Biochemist: The target is the protein with UniProt accession Q553D3: NRFKSVNELYSTELSYLNSLLILRDFYFIPMEVEARVTKLFKSEEINKVFSNLKSILQISTEITHLLEERLSVSPVKIGDIFVKFAPIFKIYVEYVNNFDKVAPQLKAMTENPQSKKFFSEQRNKSRVATDINSLLIMPVQRCPRYELLLREILKHTQEDHVEFKNIKSAYESIKDINKYINDR

The starting minibinder is: GSRVKILVIVRGDSPEKLREFAERVIEEARKLAEKLGGKITVVVTEDGNRLLIVITVEGLTPEEAKEIAERLKELAEELAKKLGLEVYIIVEIEK

Structure prediction before any mutation:
């Protein structure tokens, strides 16, 4: 039903946010520390791996906050959030366009045994089974997944529902943004 | 069993008050998880004048997951007000 599909949007956003936070806290920040203290990494290598991750993290943080507020109020209205954020998702173009460079960069870095050990230790500290590559692809996959999630919500939103116009607008806006990202 | 993830984002200008907030919330989360027989994991992340506290409790019944989420949310909101901090709380409960 509609409520279940809206909750799926929220729960997957929480999971996505958590993954972005793991990237920042167990990889990006510690790598910047090592770059300054031990010179294990160069800033340009770190920037190539993470691109504009901080901006993407901030967007997910705000979306998560808004979804929580809206889920606590009846009737549940979330379509306007995605209409508002769709233009801002254009920042995903930078991340997606950079992504082809990420795996080769990580492979080159891990040929150094000290770097390979660093990534292994950070993965252990994070207590997640997935490797950094599996986390880094998640922003590439998120905007297309927003489209699918909004389509499911729209599918379960009757035309006379107060949210129908907003969910439809959100779906169309995200669909247009995904086309924009894909064309660039 | 059920799994609850509580994401607490707290912001303020006093590092000491942020630390006090985190210690109190985490302490209560651990006490509640132990009381309910849940396995708890806590990750604290500092980002400028914000702390992000991710609390995961596993091995709960659905009722227990809801209870711990509500009690931690109430504590965090009350403590943030007392300490003059801004707080945002996100709860995810998974079967």
């Amino acid at each position: 039903n509609r409520f279940k599909s809206v909750n799926e949007l929220y729960s997957t956003e929480l999971s996505y946010l958590n993954s972005l936070l793991i990237l920042r806290d167990f990889y990006f920040i510690p790598m910047e520390v090592e770059a300054r203290v031990t010179k294990l990494f160069k800033s340009e290598e770190i920037n190539k791996v993470f691109s504009n991750l901080k901006s993407i993290l901030q967007i997910s943080t705000e979306i998560t906050h808004l979804l929580e507020e809206r889920l606590s109020v009846s009737p549940v209205k979330i379509g306007d959030i995605f209409v508002k954020f769709a233009p801002i998702f254009k920042i995903y173009v930078e991340y997606v366009n950079n992504f082809d460079k990420v795996a080769p960069q990580l492979k080159a870095m891990t040929e150094n045994p000290q770097s390979k050990k660093f990534f292994s230790e950070q993965r252990n500290k994070s207590r997640v089974a997935t490797d950094i590559n599996s986390l880094l692809i998640m922003p590439v996959q998120r905007c297309p997944r927003y489209e699918l999630l909004l389509r499911e919500i729209l599918k379960h939103t009757q035309e006379d529902h107060v949210e129908f116009k907003n969910i439809k607008s959100a779906y169309e806006s995200i669909k247009d943004i995904n086309k924009y990202i894909n064309d660039r | 069993g059920s799994r609850v993830k509580i994401l607490v984002i707290v912001r303020g200008d006093s590092p000491e008050k942020l630390r006090e907030f985190a210690e109190r919330v985490i302490e209560e989360a651990r006490k509640l998880a132990e009381k309910l027989g849940g396995k708890i994991t806590v990750v604290v992340t500092e980002d400028g004048n914000r702390l992000l506290i991710v609390i995961t409790v596993e091995g709960l019944t659905p009722e227990e997951a809801k209870e711990i989420a509500e009690r931690l949310k109430e504590l965090a909101e009350e403590l943030a007000k007392k300490l003059g901090l801004e707080v945002y709380i996100i709860v995810e409960i998974e079967k």

Structural biologist: Every structure and change in binding here is predicted, not measured.

Biochemist: What comes of changing binder Arg11 to Met in strand 1 and Leu52 to Tyr in strand 3?

Structural biologist: The mutant scores as poorly as the start, but becomes the template for further mutations. Neither design can be placed reliably on the target, so there are no contacts to interpret.

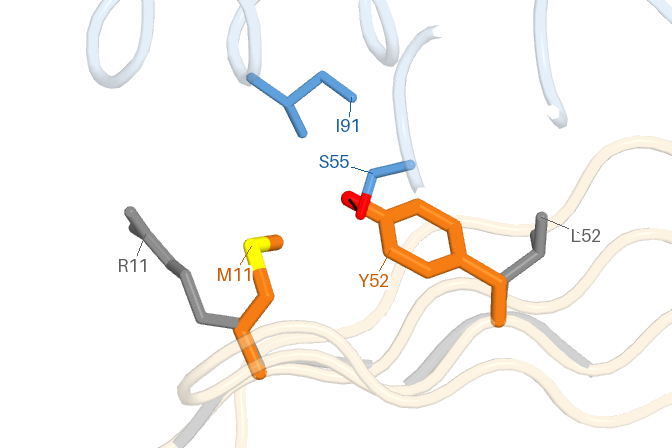
Binder Arg11 to Met and Leu52 to Tyr, with old side chains in gray overlaid on the new pose, new ones in orange, and target Ser55 and Ile91 in blue. Here and below, any dashes link polar atoms that lie close in one sampled model; the text goes by what most predictions agree on, which may be fewer bonds.

Biochemist: And Thr45 to Trp in strand 2, with Tyr52 to Leu?

Structural biologist: Predicted binding stays just as poor, and the template stands. The binder's placement remains uncertain.

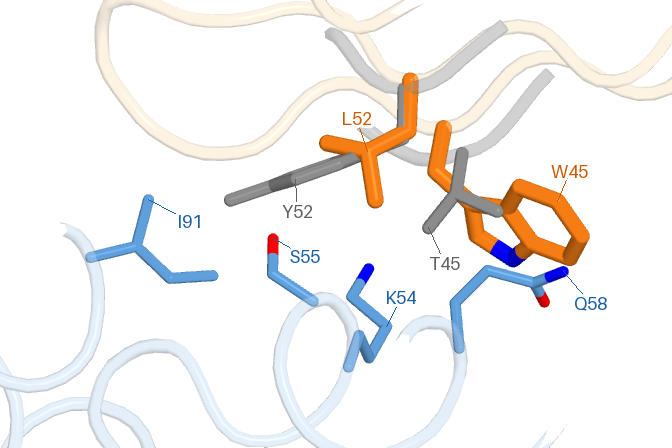
Binder Thr45 to Trp and Tyr52 to Leu, with target Lys54, Ser55, Gln58 and Ile91.

Biochemist: What about Tyr52 to Ile alone?

Structural biologist: That is a large predicted gain, giving a new template. The binder now has a defined position, with Ile52 against Ser55 and Gln58 on a target helix. A compact aliphatic side chain may fit there better than tyrosine's hydroxyl-bearing ring, though leucine is not enough in the earlier designs.

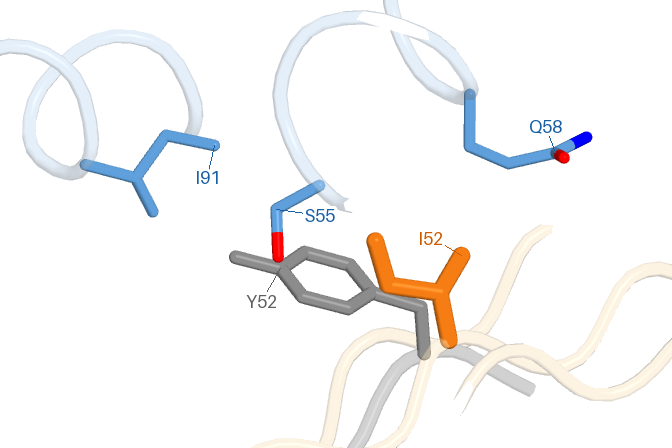
Binder Tyr52 to Ile, with target Ser55, Gln58 and Ile91.

Biochemist: How does Ile52 to Leu fare with Glu92 to Asp in strand 4?

Structural biologist: It scores above the template and replaces it. Leu52 touches the same target residues as isoleucine. Asp92 keeps glutamate's packing against target Leu66 and salt bridges to Arg70 and Lys84, while lying near acidic Glu69 as well as Asp80. Elsewhere, binder Thr45 gains a hydrogen bond to target Gln58, and binder Tyr88 to the backbone of target Lys84. These may help, but neither mutation can be credited alone.

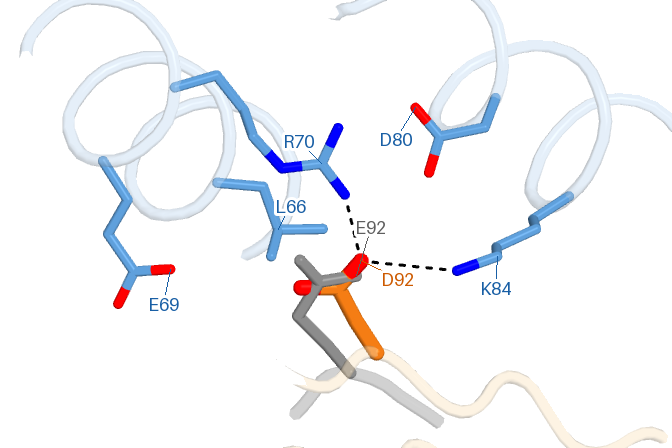
Binder Glu92 to Asp, with target Leu66, Glu69, Arg70, Asp80 and Lys84.

Biochemist: What about Ile9 to Phe in strand 1, with Asp92 to Glu?

Structural biologist: The pair is predicted to diminish binding sharply. Phe9 reaches target Ile91 in addition to Ile88, and Glu92 keeps the salt bridges. However, binder Thr45 loses target Lys54 and Gln58, and binder Arg50 its hydrogen bond to target Ser55. The bulkier ring may be unsettling the neighboring strands' fit.

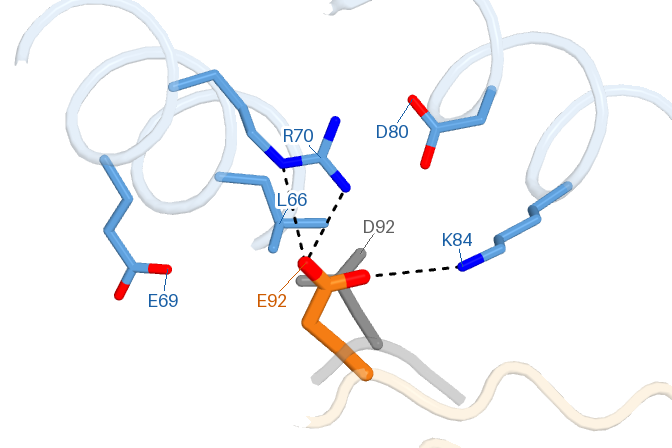
Binder Asp92 to Glu, with target Leu66, Arg70 and Lys84.

Biochemist: And Thr45 to Glu, again with Asp92 to Glu?

Structural biologist: This mutant scores far below the template. Glu45 trades threonine's hydrogen bond with target Gln58 for a salt bridge to Lys54, while Glu92 loses its salt bridges. Binder Leu7 and Ile9 also part from target Phe85 and Ile88, respectively. The new charge pair apparently cannot compensate.

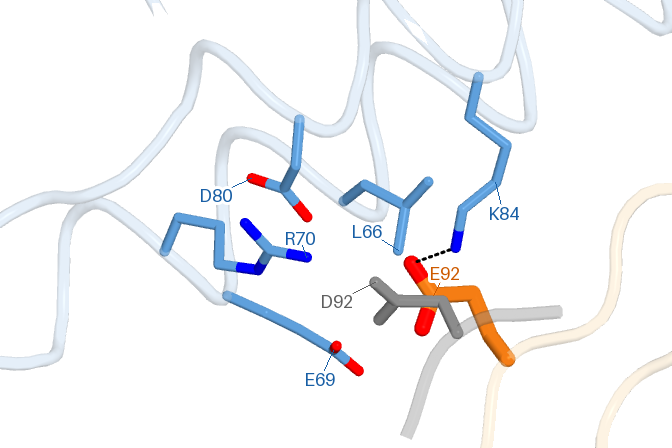
Binder Asp92 to Glu, shown with target Leu66, Glu69, Arg70 and Lys84.

Biochemist: Suppose it is Thr45 to Val with Asp92 to Glu?

Structural biologist: That is expected to reduce affinity. Valine resembles threonine in shape and rests against target Lys54 and Gln58, but has no hydroxyl for the hydrogen bond. Glu92 keeps the salt bridges, while binder Arg50 loses its bond to target Ser55. The hydroxyl seems useful, although its effect is not isolated.

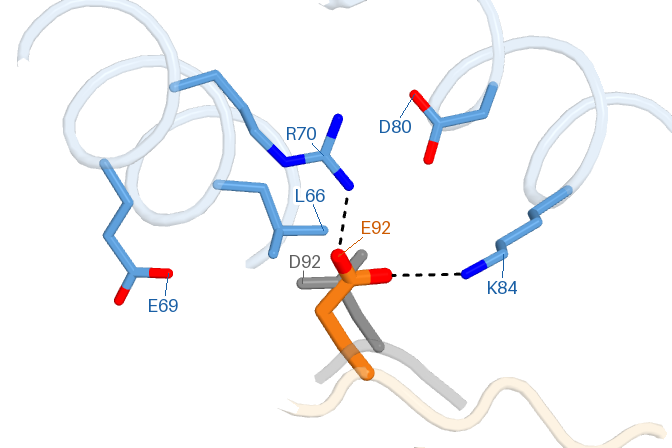
Binder Asp92 to Glu, alongside target Arg70, Asp80 and Lys84.

Biochemist: What does Leu7 to Tyr in strand 1 do, with Asp92 to Glu?

Structural biologist: It brings a large predicted loss. In the template, Leu7 lies against target Phe85; the mutant has no dependable placement at all. Tyrosine may be too large or polar for that hydrophobic spot, but there are no contacts to confirm it.

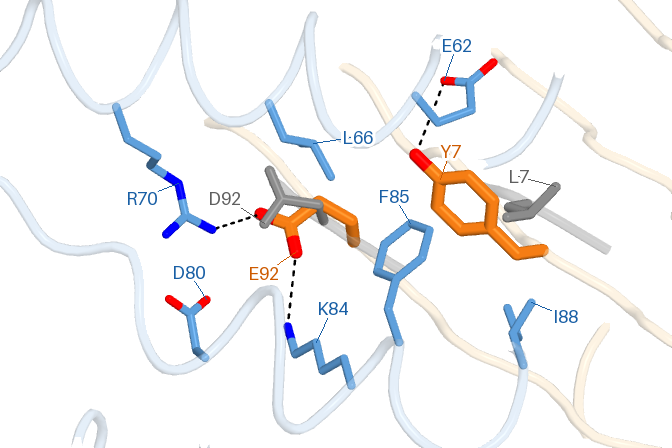
Binder Leu7 to Tyr and Asp92 to Glu, with target Glu62, Arg70, Lys84 and Phe85.

Biochemist: And Tyr88 to Trp in strand 4, with Asp92 to Glu?

Structural biologist: Expected affinity falls steeply, so the template keeps Tyr88 and Asp92. Trp88 still touches target Ile88, but gives up tyrosine's contact with Pro87 and hydrogen bond to the Lys84 backbone. Binder Arg50 and Val54 also lose contacts. Glu92 retains the salt bridges, yet it is common to this series of losses and may share the blame.

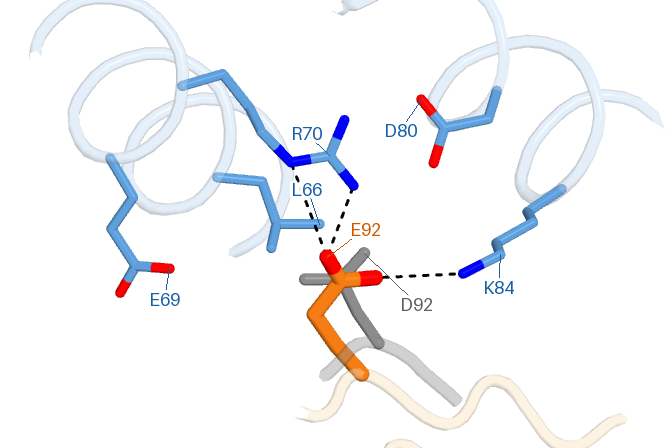
Binder Asp92 to Glu, with target Leu66, Arg70, Asp80 and Lys84.

Biochemist: What happens with Ile9 to Met, Met11 to Glu, Val54 to Leu, Asp92 to Glu and Glu94 to Tyr together?

Structural biologist: The combination is predicted to boost binding and becomes the template. In strand 1, Met9 keeps the contact with target Ile88, and Glu11 forms a salt bridge to target Lys90 where methionine had no lasting partner. Leu54, in strand 3, stays against target Glu62 but leaves Gln58.

In strand 4, Glu92 holds target Leu66 and Arg70 but loses Lys84. Tyr94 gives up a salt bridge to target Arg70 and lies against Glu69, probably relieving repulsion between acids. The whole binder also shifts, its Lys5 and Asp47 gaining hydrogen bonds to target His65 and Asn52, respectively. Better charge matching is a plausible explanation, but no single mutation can claim the gain.

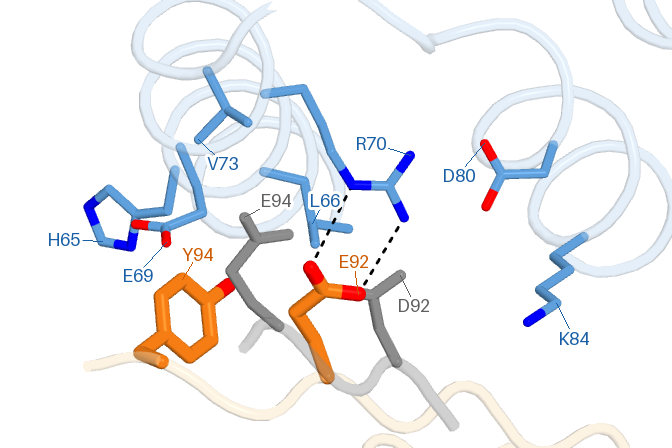
Binder Asp92 to Glu and Glu94 to Tyr, with target Leu66, Glu69, Arg70 and Lys84.

Biochemist: How about Lys5 to Arg in strand 1, with Leu7 to Phe and Leu52 to Phe?

Structural biologist: Predicted binding is about the same, and the template stays. Arg5 preserves lysine's salt bridge to target Glu62 and hydrogen bond to His65. Phe7 touches target Glu62 as well as Phe85, and Phe52 keeps target Ser55 while exchanging Ile59 for Gln58. Binder Thr45 and Asp47 lose hydrogen bonds, perhaps offsetting the added packing.

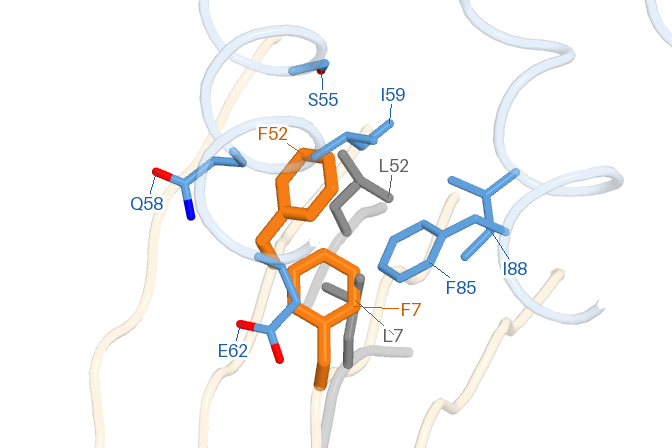
Binder Leu7 to Phe and Leu52 to Phe, with target Ser55, Gln58, Glu62 and Phe85.

Biochemist: What about Lys31 to Glu in helix 1, with Glu92 to Arg?

Structural biologist: That scores far below the template. Residue 31 makes no persistent target contact either way. Arg92 still touches target Leu66, but pairs with Glu69 instead of Arg70, and binder Tyr94 loses its hold on that glutamate. A positive charge near target Arg70 is the likelier culprit, though an effect of Glu31 cannot be excluded.

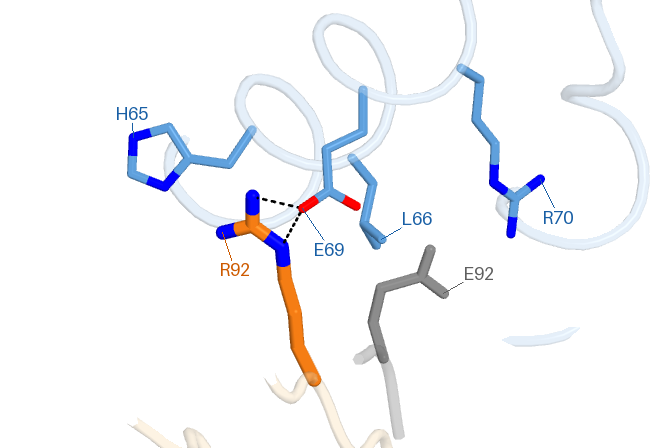
Binder Glu92 to Arg, with target His65, Leu66, Glu69 and Arg70.

Biochemist: And Leu54 to Val with Tyr94 to Glu?

Structural biologist: These reversions are expected to reduce affinity. Val54 regains target Gln58, but Glu94 again puts negative charge beside target Glu69. The hydrogen bonds from binder Lys5 to target His65 and binder Thr45 to target Gln58 disappear. This suggests that Leu54, Tyr94 or both contribute to the template.

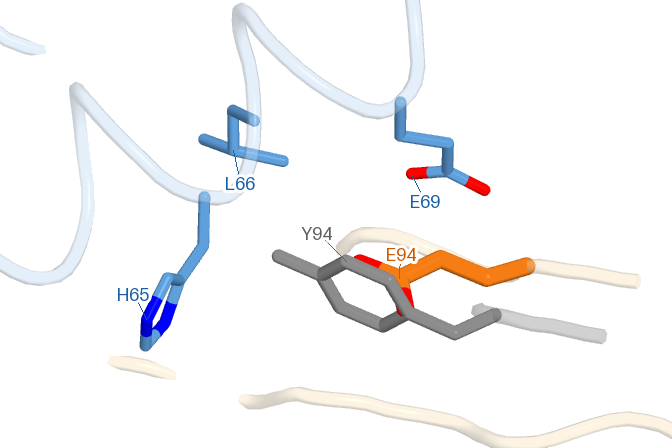
Binder Tyr94 to Glu, with target His65, Leu66 and Glu69.

Biochemist: What of Lys5 to Arg, Leu52 to Phe and Val57 to Ile?

Structural biologist: The result is a predicted loss. Arg5 keeps the salt bridge to target Glu62 but not the hydrogen bond to His65. Phe52 adds target Gln58 to Ser55 and Ile59, while residue 57, in strand 3, has no stable target contact before or after. Binder Thr45 loses target Lys54, and binder Asp47 its bond to target Asn52, so extra bulk may again cost contacts nearby.

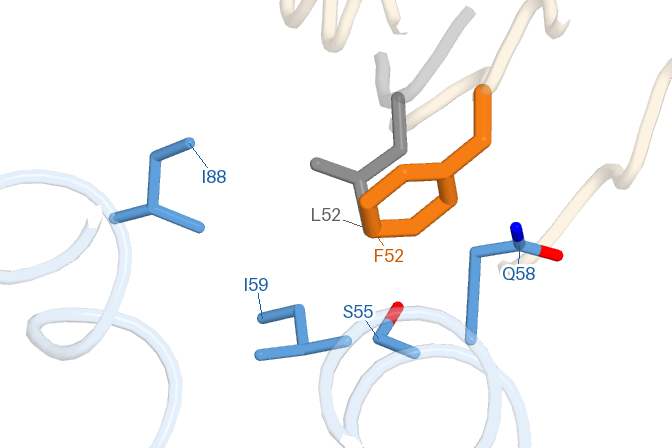
Binder Leu52 to Phe, with target Ser55, Gln58, Ile59 and Ile88.

Biochemist: Which design comes out best overall?

Structural biologist: The current template, which differs from the start by Ile9 to Met, Arg11 to Glu, Val54 to Leu and Glu94 to Tyr. It scores far above the start and has a confidently predicted interface: GSRVKILVMVEGDSPEKLREFAERVIEEARKLAEKLGGKITVVVTEDGNRLLILITVEGLTPEEAKEIAERLKELAEELAKKLGLEVYIIVEIYK

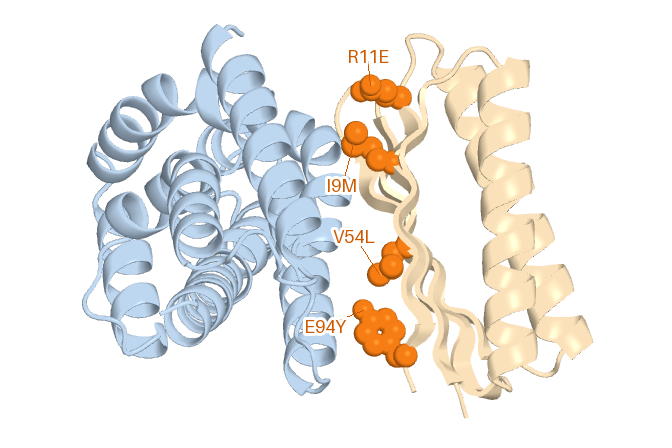
The final complex, with the target pale blue, the binder pale orange and side chains that differ from the start as orange spheres.

Biochemist: So what does this target want from a binder?

Structural biologist: The predictions favor a sheet laid against its helices, with a hydrophobic center. Binder Leu7, Met9, Tyr88 and Ile90 cover the target patch of Phe85, Pro87 and Ile88. Leucine or isoleucine suits binder position 52, by target Ser55, and binder Leu54 meets target Glu62.

Around that center, they favor complementary charges: binder Lys5 for target Glu62, binder Glu11 and Glu86 for target Lys90, and an acid at binder position 92 for target Arg70. Small polar side chains, binder Thr45 and Asp47, supply hydrogen bonds to target Gln58, Asn52 and Ser55, while uncharged binder Tyr94 suits target Glu69.

On the binder, they lean against tyrosine at 7 or 52, phenylalanine at 9, tryptophan at 88, arginine at 92, glutamate at 94 and replacing Thr45. Apart from tyrosine at 52, those cautions all rest on mutations made in combination.